Student: The target is a Rieske domain-containing protein from Archaea, and the binder is a 94-residue minibinder.
Target sequence: MPRLAKVAAVEEISPGEMKSFEIDGRQILVANVEGKYYAMDALCSHDFWDLSEGTLEGNKVVCPGHAAVWNLETGTAEFDEELKPLTTYKIFVREGFVYLELD
Starting binder, the first running best: SLRGLYRILRRIYEDLRDKLRDAGFRRQADQLERAFDRFERAYNRGLRLRDVERYRDAVEEVRDEIRDEHLRREIAMDIRAIFRLLDALRRLLQ

The two are predicted to dock like this:
């Protein structure tokens, strides 16, 4: 049964911003792309940089390590070699708060 | 953002420069440093597409001057990362 985790108030993550949250022992990136929220594992699978320390470019995140480009919708990367995909999470807004759906 | 991409690009440039120096390729490291200094000044004044293209050309020139196969392998990831960042900057400036 999925569990819901309250992450933040919508005001805590403005459009164009992303932040990393620790939820159930996981580091999870939450990004606001023009009012739409995305959630994905925060640690780059190549070098374990926190992707929230990178830069948000549309629906993609550029990793601060070696500029791997992670797609927030698919959890896949553009990089020199194939990288293990990151988990994406269902995320929604309810009553002014951002929620994650955890397995 | 332009600032976020620049910050990452600067750090990777510094890593590449240091790798070249540590491997005894000081002339190429100085060449790269001069190219990045020009790029940084352009960034501070208002980055243009021409500045991105110029820096890409300079990085390619430095890469092409490294004939040591081991060093070329060691710096390849840094150089491709620089090119990915320059591509992102190009898209942002268009």
């Amino acid at each position: 049964m999925p569990r819901l985790a309250k992450v933040a108030a919508v005001e805590e993550i403005s459009p164009g911003e992303m932040k990393s949250f620790e939820i159930d022992g996981r580091q999870i990136l939450v990004a606001n792309v023009e009012g739409k929220y995305y959630a994905m594992d925060a640690l780059c699978s190549h070098d374990f940089w926190d992707l929230s320390e990178g830069t948000l470019e549309g629906n993609k995140v550029v990793c601060p390590g070696h500029a791997a480009v992670w797609n927030l919708e698919t959890g896949t990367a553009e990089f020199d070699e194939e990288l293990k995909p990151l988990t994406t999470y269902k995320i929604f807004v309810r009553e002014g708060f951002v929620y994650l759906e955890l397995d | 953002s332009l600032r976020g991409l620049y910050r990452i690009l600067r750090r990777i440039y510094e890593d590449l420069r240091d790798k070249l120096r540590d491997a005894g390729f000081r002339r190429q490291a100085d060449q790269l440093e001069r190219a990045f200094d020009r790029f940084e000044r352009a960034y501070n004044r208002g980055l243009r597409l021409r500045d991105v293209e110029r820096y890409r050309d300079a990085v390619e020139e430095v890469r092409d001057e490294i004939r040591d196969e081991h060093l070329r392998r060691e710096i390849a990831m840094d150089i491709r990362a620089i090119f990915r960042l320059l591509d992102a900057l190009r898209r942002l400036l268009q």

Tutor: Every structure and every effect discussed here is a computer prediction, judged at the modelled binding interface, and none of it is a measurement.

Student: Could M77F together with D78Q give the binder a tighter hold on the target?

Tutor: No, a much looser hold is predicted, so the running best stays as it is. Both residues sit on the binder's helix 4. In the running best, M77 lies against the target's H46, H66 and F79, while D78 only grazes H66. The mutant has no reliable modelled pose, so its new contacts can't be read. Q78 gives up a negative charge beside H66, which may matter, but the two mutations came together and neither can be blamed alone.

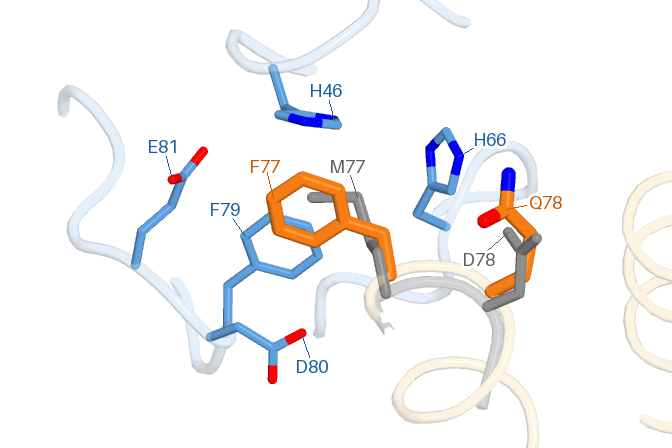
Close-up of M77F and D78Q, with the old side chains in gray, the new ones in orange and the target's H46, H66, F79, D80 and E81 in blue. Only one of the repeated predictions is pictured each time, with dashes for its possible hydrogen bonds; the text counts only contacts that most of the models share.

Student: True or false: with E65Q and M77Y, the binder no longer binds the target as well as the running best.

Tutor: True, it is predicted to bind less well, and neither mutation is kept. E65, on helix 3, has no steady contact with the target, whereas M77 covers H46, H66 and F79. Tyrosine is also large and could in principle cover the same patch, but the model gives no trustworthy pose for this mutant. The contacts therefore don't explain the loss.

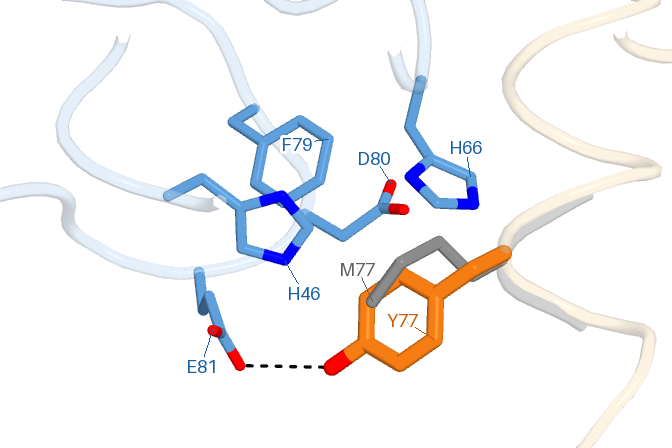
Close-up of M77Y beside the target's H46, H66, F79, D80 and E81.

Student: I would appreciate it if you could let me know whether the R11V and R80Y substitutions, made together, tend to improve or spoil binding to the target.

Tutor: They tend to spoil it, and by a large margin in the prediction, so the running best is unchanged. On helix 1, the side chain of R11 hydrogen-bonds to the target's backbone at P64 and G65. On helix 4, binder R80 pairs its positive charge with the target's negative D80. Valine can't hydrogen-bond through its side chain and tyrosine carries no positive charge, so both interactions are probably weakened or lost. The pose is unreliable, though, and the two effects can't be separated.

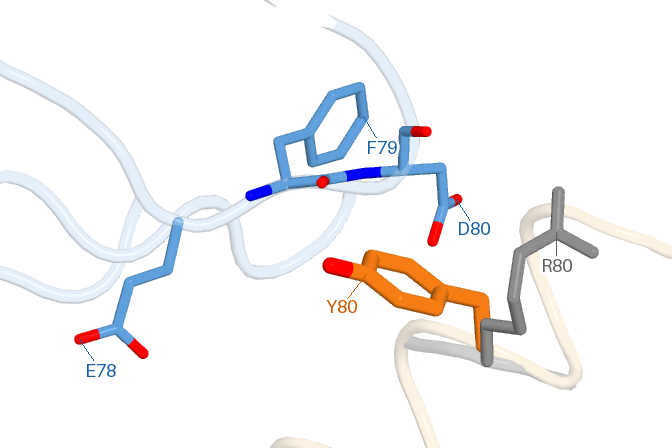
Close-up of R80Y, laid onto the earlier design's pose, with the target's E78, F79 and D80.

Student: Could R11N, L85E and L92F, all in one mutant, give the binder a tighter hold?

Tutor: No, the predicted hold is far looser, and all three mutations are dropped. R11 holds the backbone of P64 and G65, L85 on helix 4 rests against the target's A67, and L92, near the end of that helix, only brushes E57. A likely problem is L85E, which puts a charge where a greasy side chain met a greasy partner. With three mutations at once and no dependable pose, that remains a suspicion.

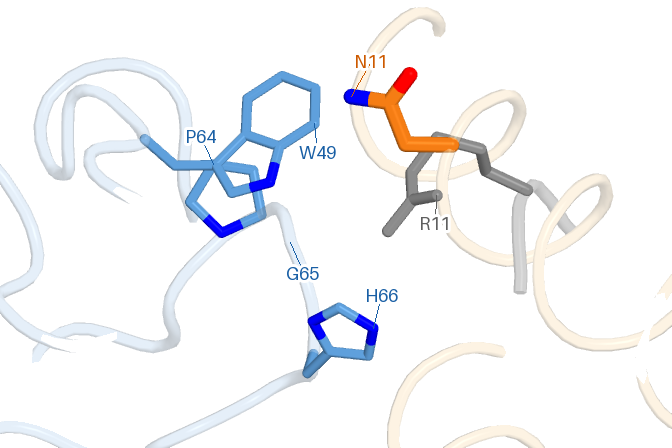
Close-up of R11N, with the target's W49, P64, G65 and H66.

Student: True or false: with L5Q, R80F and A81P, the binder no longer binds the target as well as the running best.

Tutor: True, it is predicted to bind far less well, so the running best carries on. L5, on helix 1, nestles against the target's T55 and E57; R80 has its salt bridge with D80; and the small A81 sits against H66. Proline tends to disrupt the middle of a helix, so A81P may disturb helix 4 itself. The model finds no convincing pose, and the three mutations can't be told apart.

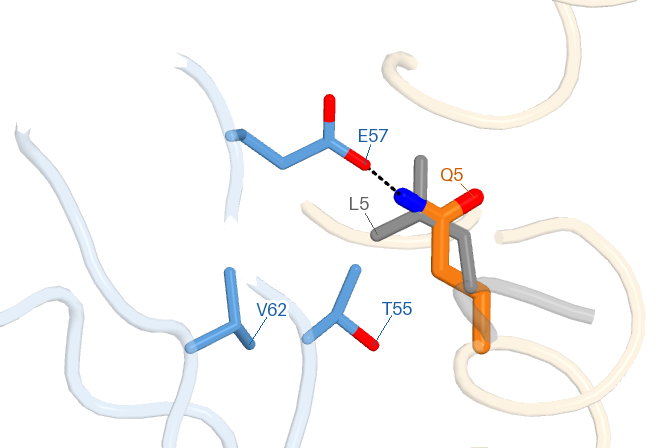
Close-up of L5Q, with the target's T55, E57 and V62.

Student: I'd like to know whether R84Q, on its own, tends to improve or spoil binding.

Tutor: It tends to spoil it, according to the prediction, and R84 stays. This helix 4 arginine does several jobs: its side chain hydrogen-bonds to the target's backbone at H66 and A67, lies along F79, and forms a salt bridge with D80. Glutamine is polar but uncharged, so it can't replace the salt bridge, which probably contributes to the loss. The new pose is too uncertain to show what else changes.

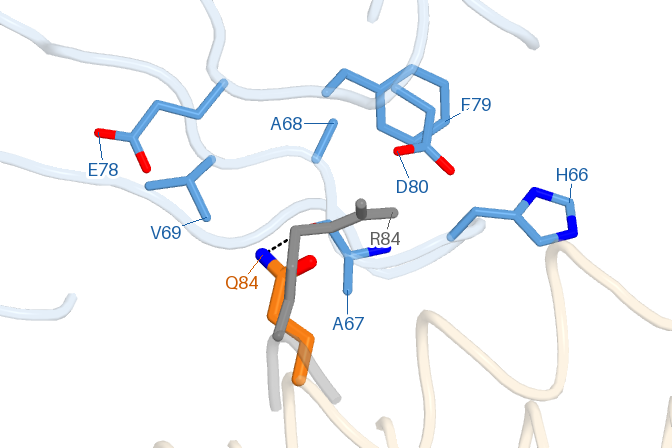
Close-up of R84Q, with the target's H66, A67, A68, V69, E78, F79 and D80.

Student: Could L5V give the binder a tighter hold on the target?

Tutor: No, a looser hold is predicted, and L5 is kept. The leucine sits firmly against T55 and E57, while the valine only skims them. Valine is just as greasy but smaller, so the likely reason is that it fills less of the space.

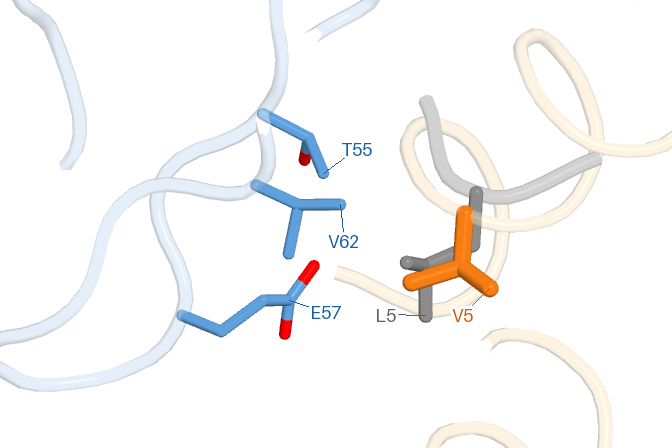
Close-up of L5V, with the target's T55, E57 and V62.

Student: True or false: with E65Q, M77Y and R80G, the binder no longer binds the target as well as the running best.

Tutor: False; it is predicted to bind better, and all three mutations are carried forward. Y77 keeps H46, H66 and F79, adds contact with D80, and gains a hydrogen bond to the target's E81. G80 barely meets D80, so the old salt bridge from R80 is gone, while Q65 still has no steady contact. E65Q and M77Y were predicted to do worse without R80G, so the glycine makes the difference in their company. Perhaps removing the bulky arginine leaves more room for Y77.

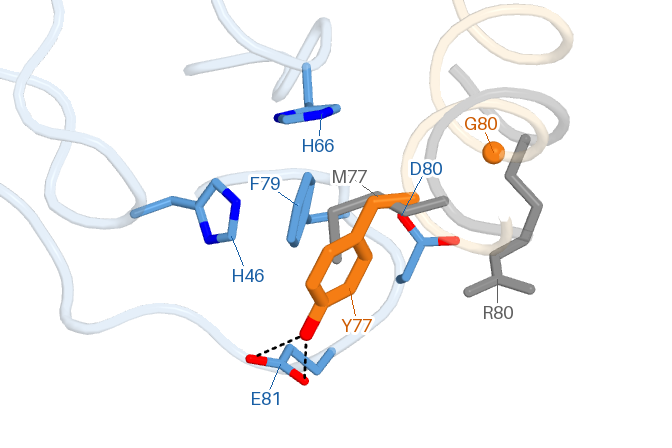
Close-up of M77Y and R80G, with the target's H46, H66, F79, D80 and E81.

Student: And do S1D, F25L and Y77R, as a set, tend to improve or spoil binding?

Tutor: They tend to spoil it, with a large predicted loss, so Y77 and the rest stay. R77 does form a salt bridge with E81, but it loses contact with H46 and D80. In the loop at the binder's start, S1 makes backbone hydrogen bonds to T55 and E57; D1 keeps only the one to E57 and brings a negative charge close to that negative residue, a plausible source of repulsion. R7 also loses its hydrogen bond to the backbone of G54. F25 has no steady contact before or after mutation, and the shares of the three can't be divided.

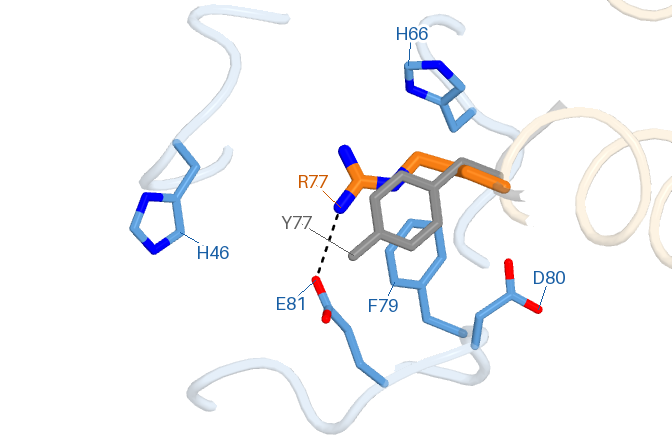
Close-up of Y77R, with the target's H46, H66, F79, D80 and E81.

Student: Could L5N give the binder a tighter hold on the target?

Tutor: No, the predicted hold is much looser, and L5 is retained again. As before, the leucine lies against T55 and E57. Asparagine is smaller and polar, so it probably makes a poor substitute for a greasy contact. The mutant's pose is not reliable enough to show where N5 goes.

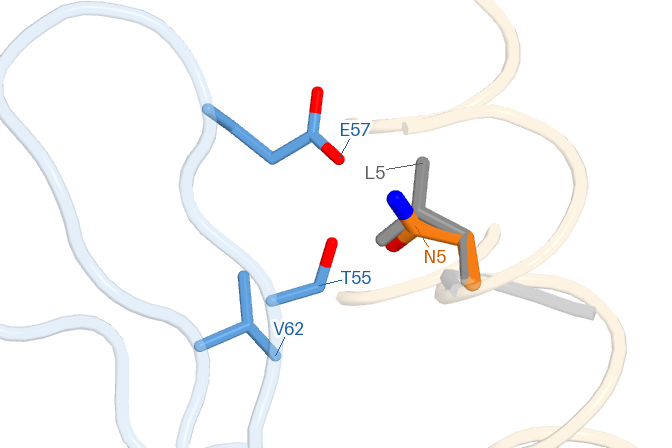
Close-up of L5N, laid onto the earlier design's pose, with the target's T55, E57 and V62.

Student: True or false: with A76I and Y77F, the binder no longer binds the target as well as the running best.

Tutor: False; it is predicted to bind better, and both mutations are carried forward. F77 gives up the tyrosine's hydrogen bond to E81 and its contact with H46, yet still lies against H66, F79, D80 and E81. It stays large and aromatic, which seems to suit this patch. At position 76, also on helix 4, alanine and isoleucine alike make only marginal contact with D80. The contacts don't show where the gain comes from.

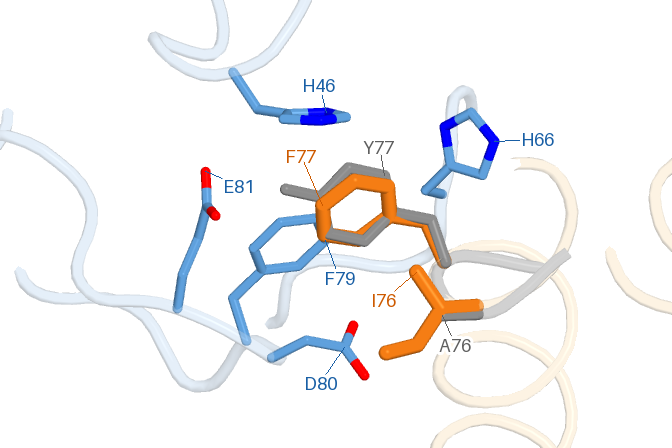
Close-up of Y77F and A76I, with the target's H46, H66, F79, D80 and E81.

Student: That pair can be split. Does I76A, which restores the alanine but leaves F77, tend to improve or spoil binding?

Tutor: It tends to spoil it in the prediction, so I76 stays. This isolates the isoleucine: it helps when F77 is present. The contacts don't say why, since both residues barely reach D80. The greasier side chain may act within the binder, but that is a guess.

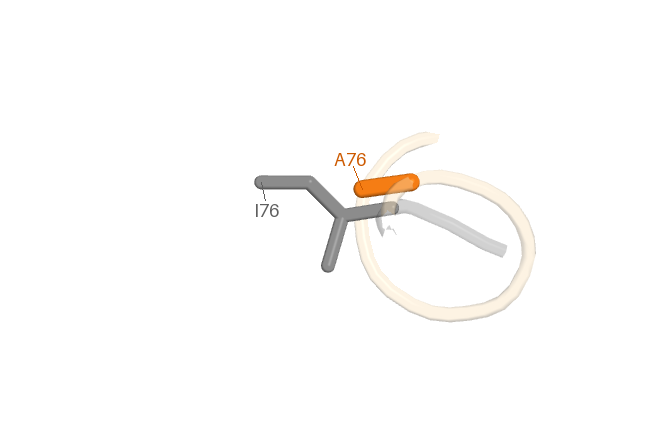
Close-up of I76A, where no target residue is near enough to be drawn.

Student: Could S1R, I8H and G80R together give the binder a tighter hold?

Tutor: No, a far looser hold is predicted, and none of the three is kept. S1 has its backbone hydrogen bonds to T55 and E57, I8 on helix 1 sits against G54 and P64, and G80 barely meets D80. Histidine is more polar than isoleucine, so I8H may weaken a greasy contact. The mutant has no settled pose, and the three mutations remain entangled.

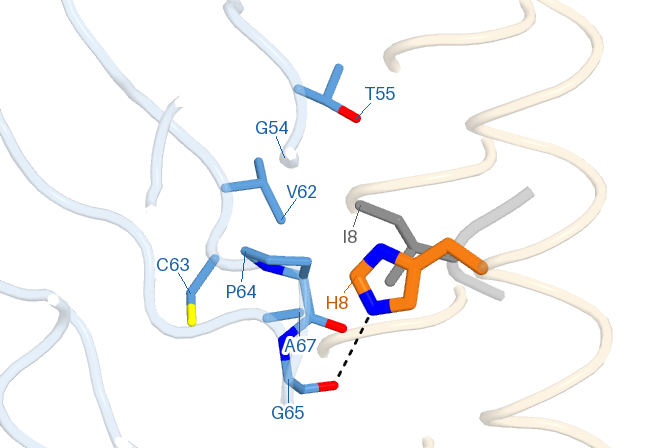
Close-up of I8H, with the target's G54, T55, V62, C63, P64, G65 and A67.

Student: True or false: with A81N, R84K and L85F, the binder no longer binds the target as well as the running best.

Tutor: True, it is predicted to bind far less well, and the running best holds. These three neighbours on helix 4 all face the target: A81 meets H66, L85 meets A67, and R84 holds the backbone of H66 and A67, touches E78 and F79, and pairs with D80. Asparagine and phenylalanine are both bulkier than what they replace, so crowding is a possible cause. Lysine keeps the positive charge, but without a reliable pose its own effect is unknown.

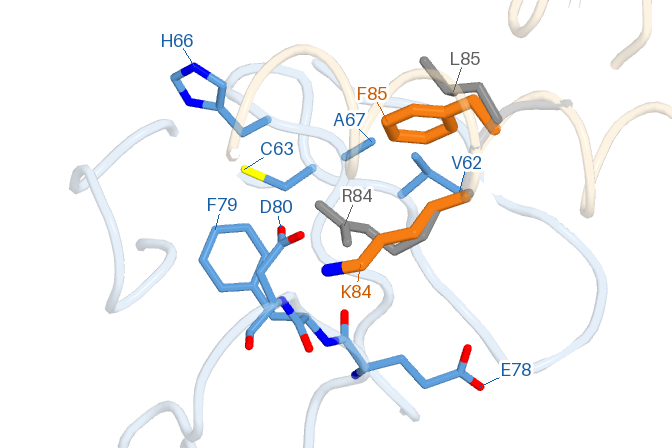
Close-up of R84K and L85F, laid onto the earlier design's pose, with the target's V62, C63, H66, A67, E78, F79 and D80.

Student: Does L92R, by itself, tend to improve or spoil binding?

Tutor: It tends to improve it, by prediction, and R92 is carried forward. L92 only brushed the target's E57, whereas R92 lies against it and forms a salt bridge. Opposite charges meeting is the likely reason, and here no other mutation shares the credit.

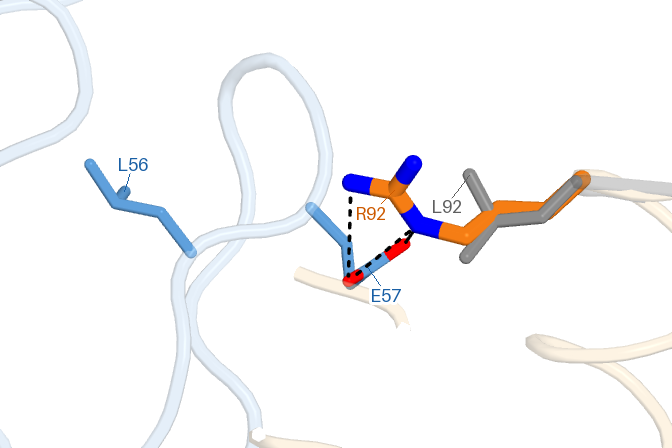
Close-up of L92R, with the target's L56 and E57.

Student: Could G80R and A81I give the binder a tighter hold on the target?

Tutor: No, the predicted hold is far looser, and both are rejected. G80 makes only slight contact with D80, and A81 sits against H66. Both replacements are much bulkier, so a clash is plausible, but the pose is unreliable and the pair can't be split.

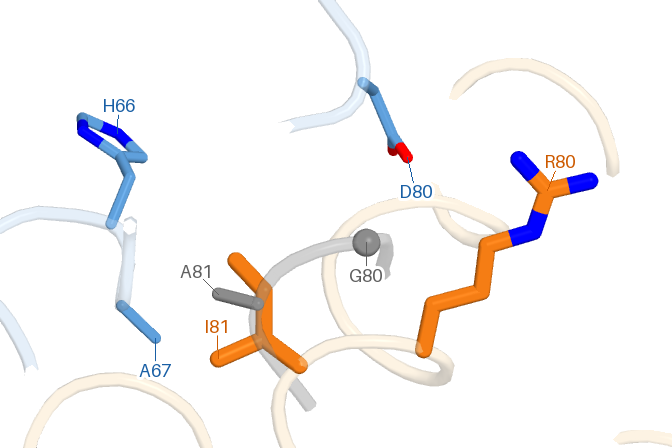
Close-up of A81I and G80R, with the target's H66, A67 and D80.

Student: So which design is the overall best?

Tutor: It is the running best that carries E65Q, A76I, M77F, R80G and L92R, predicted to be far better than the starting binder.
Final binder: SLRGLYRILRRIYEDLRDKLRDAGFRRQADQLERAFDRFERAYNRGLRLRDVERYRDAVEEVRDQIRDEHLRREIIFDIGAIFRLLDALRRRLQ

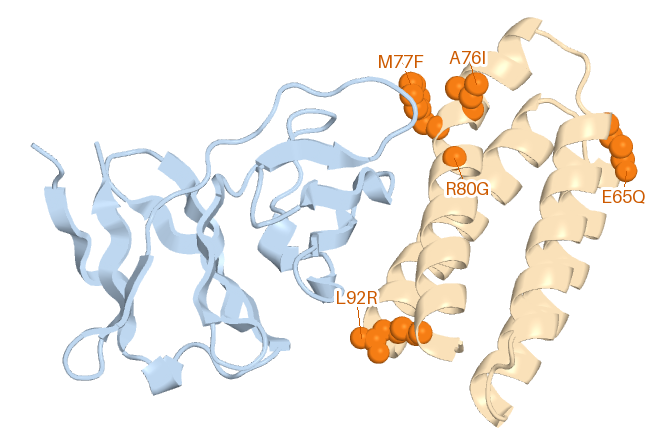
The whole final complex, with the target in pale blue, the binder in pale orange, and the side chains that differ from the start as orange spheres.

Student: What does this target want from a binder?

Tutor: The predictions favor two helices doing different work. On helix 1, position 5 wants a leucine against T55 and E57: valine and asparagine each lost on their own. I8 covers G54 and P64, while R7 and R11 reach the target's backbone; keeping them looks prudent, though I8 and R11 were changed only alongside other residues, and R7 never was.

On helix 4, position 77 suits a large aromatic residue over H66 and F79, but only in the right company, since both tyrosine and phenylalanine also appeared in losing mutants. Glycine at 80 helped beside Y77, and both mutants that put arginine back there lost, always with other mutations. I76 helps beside F77 for reasons the contacts don't show. R84 needs its positive charge for D80 and its reach to the backbone; glutamine alone was worse. A81 and L85 probably want to stay small and greasy, respectively, though neither was tested alone.

Near E57, a positive charge at 92 is favored, and a negative one at position 1 is best avoided, with the doubt that S1D came in a group. Broadly, the predictions favor greasy contacts kept greasy, opposite charges paired, and no extra bulk where helix 4 runs close to the target.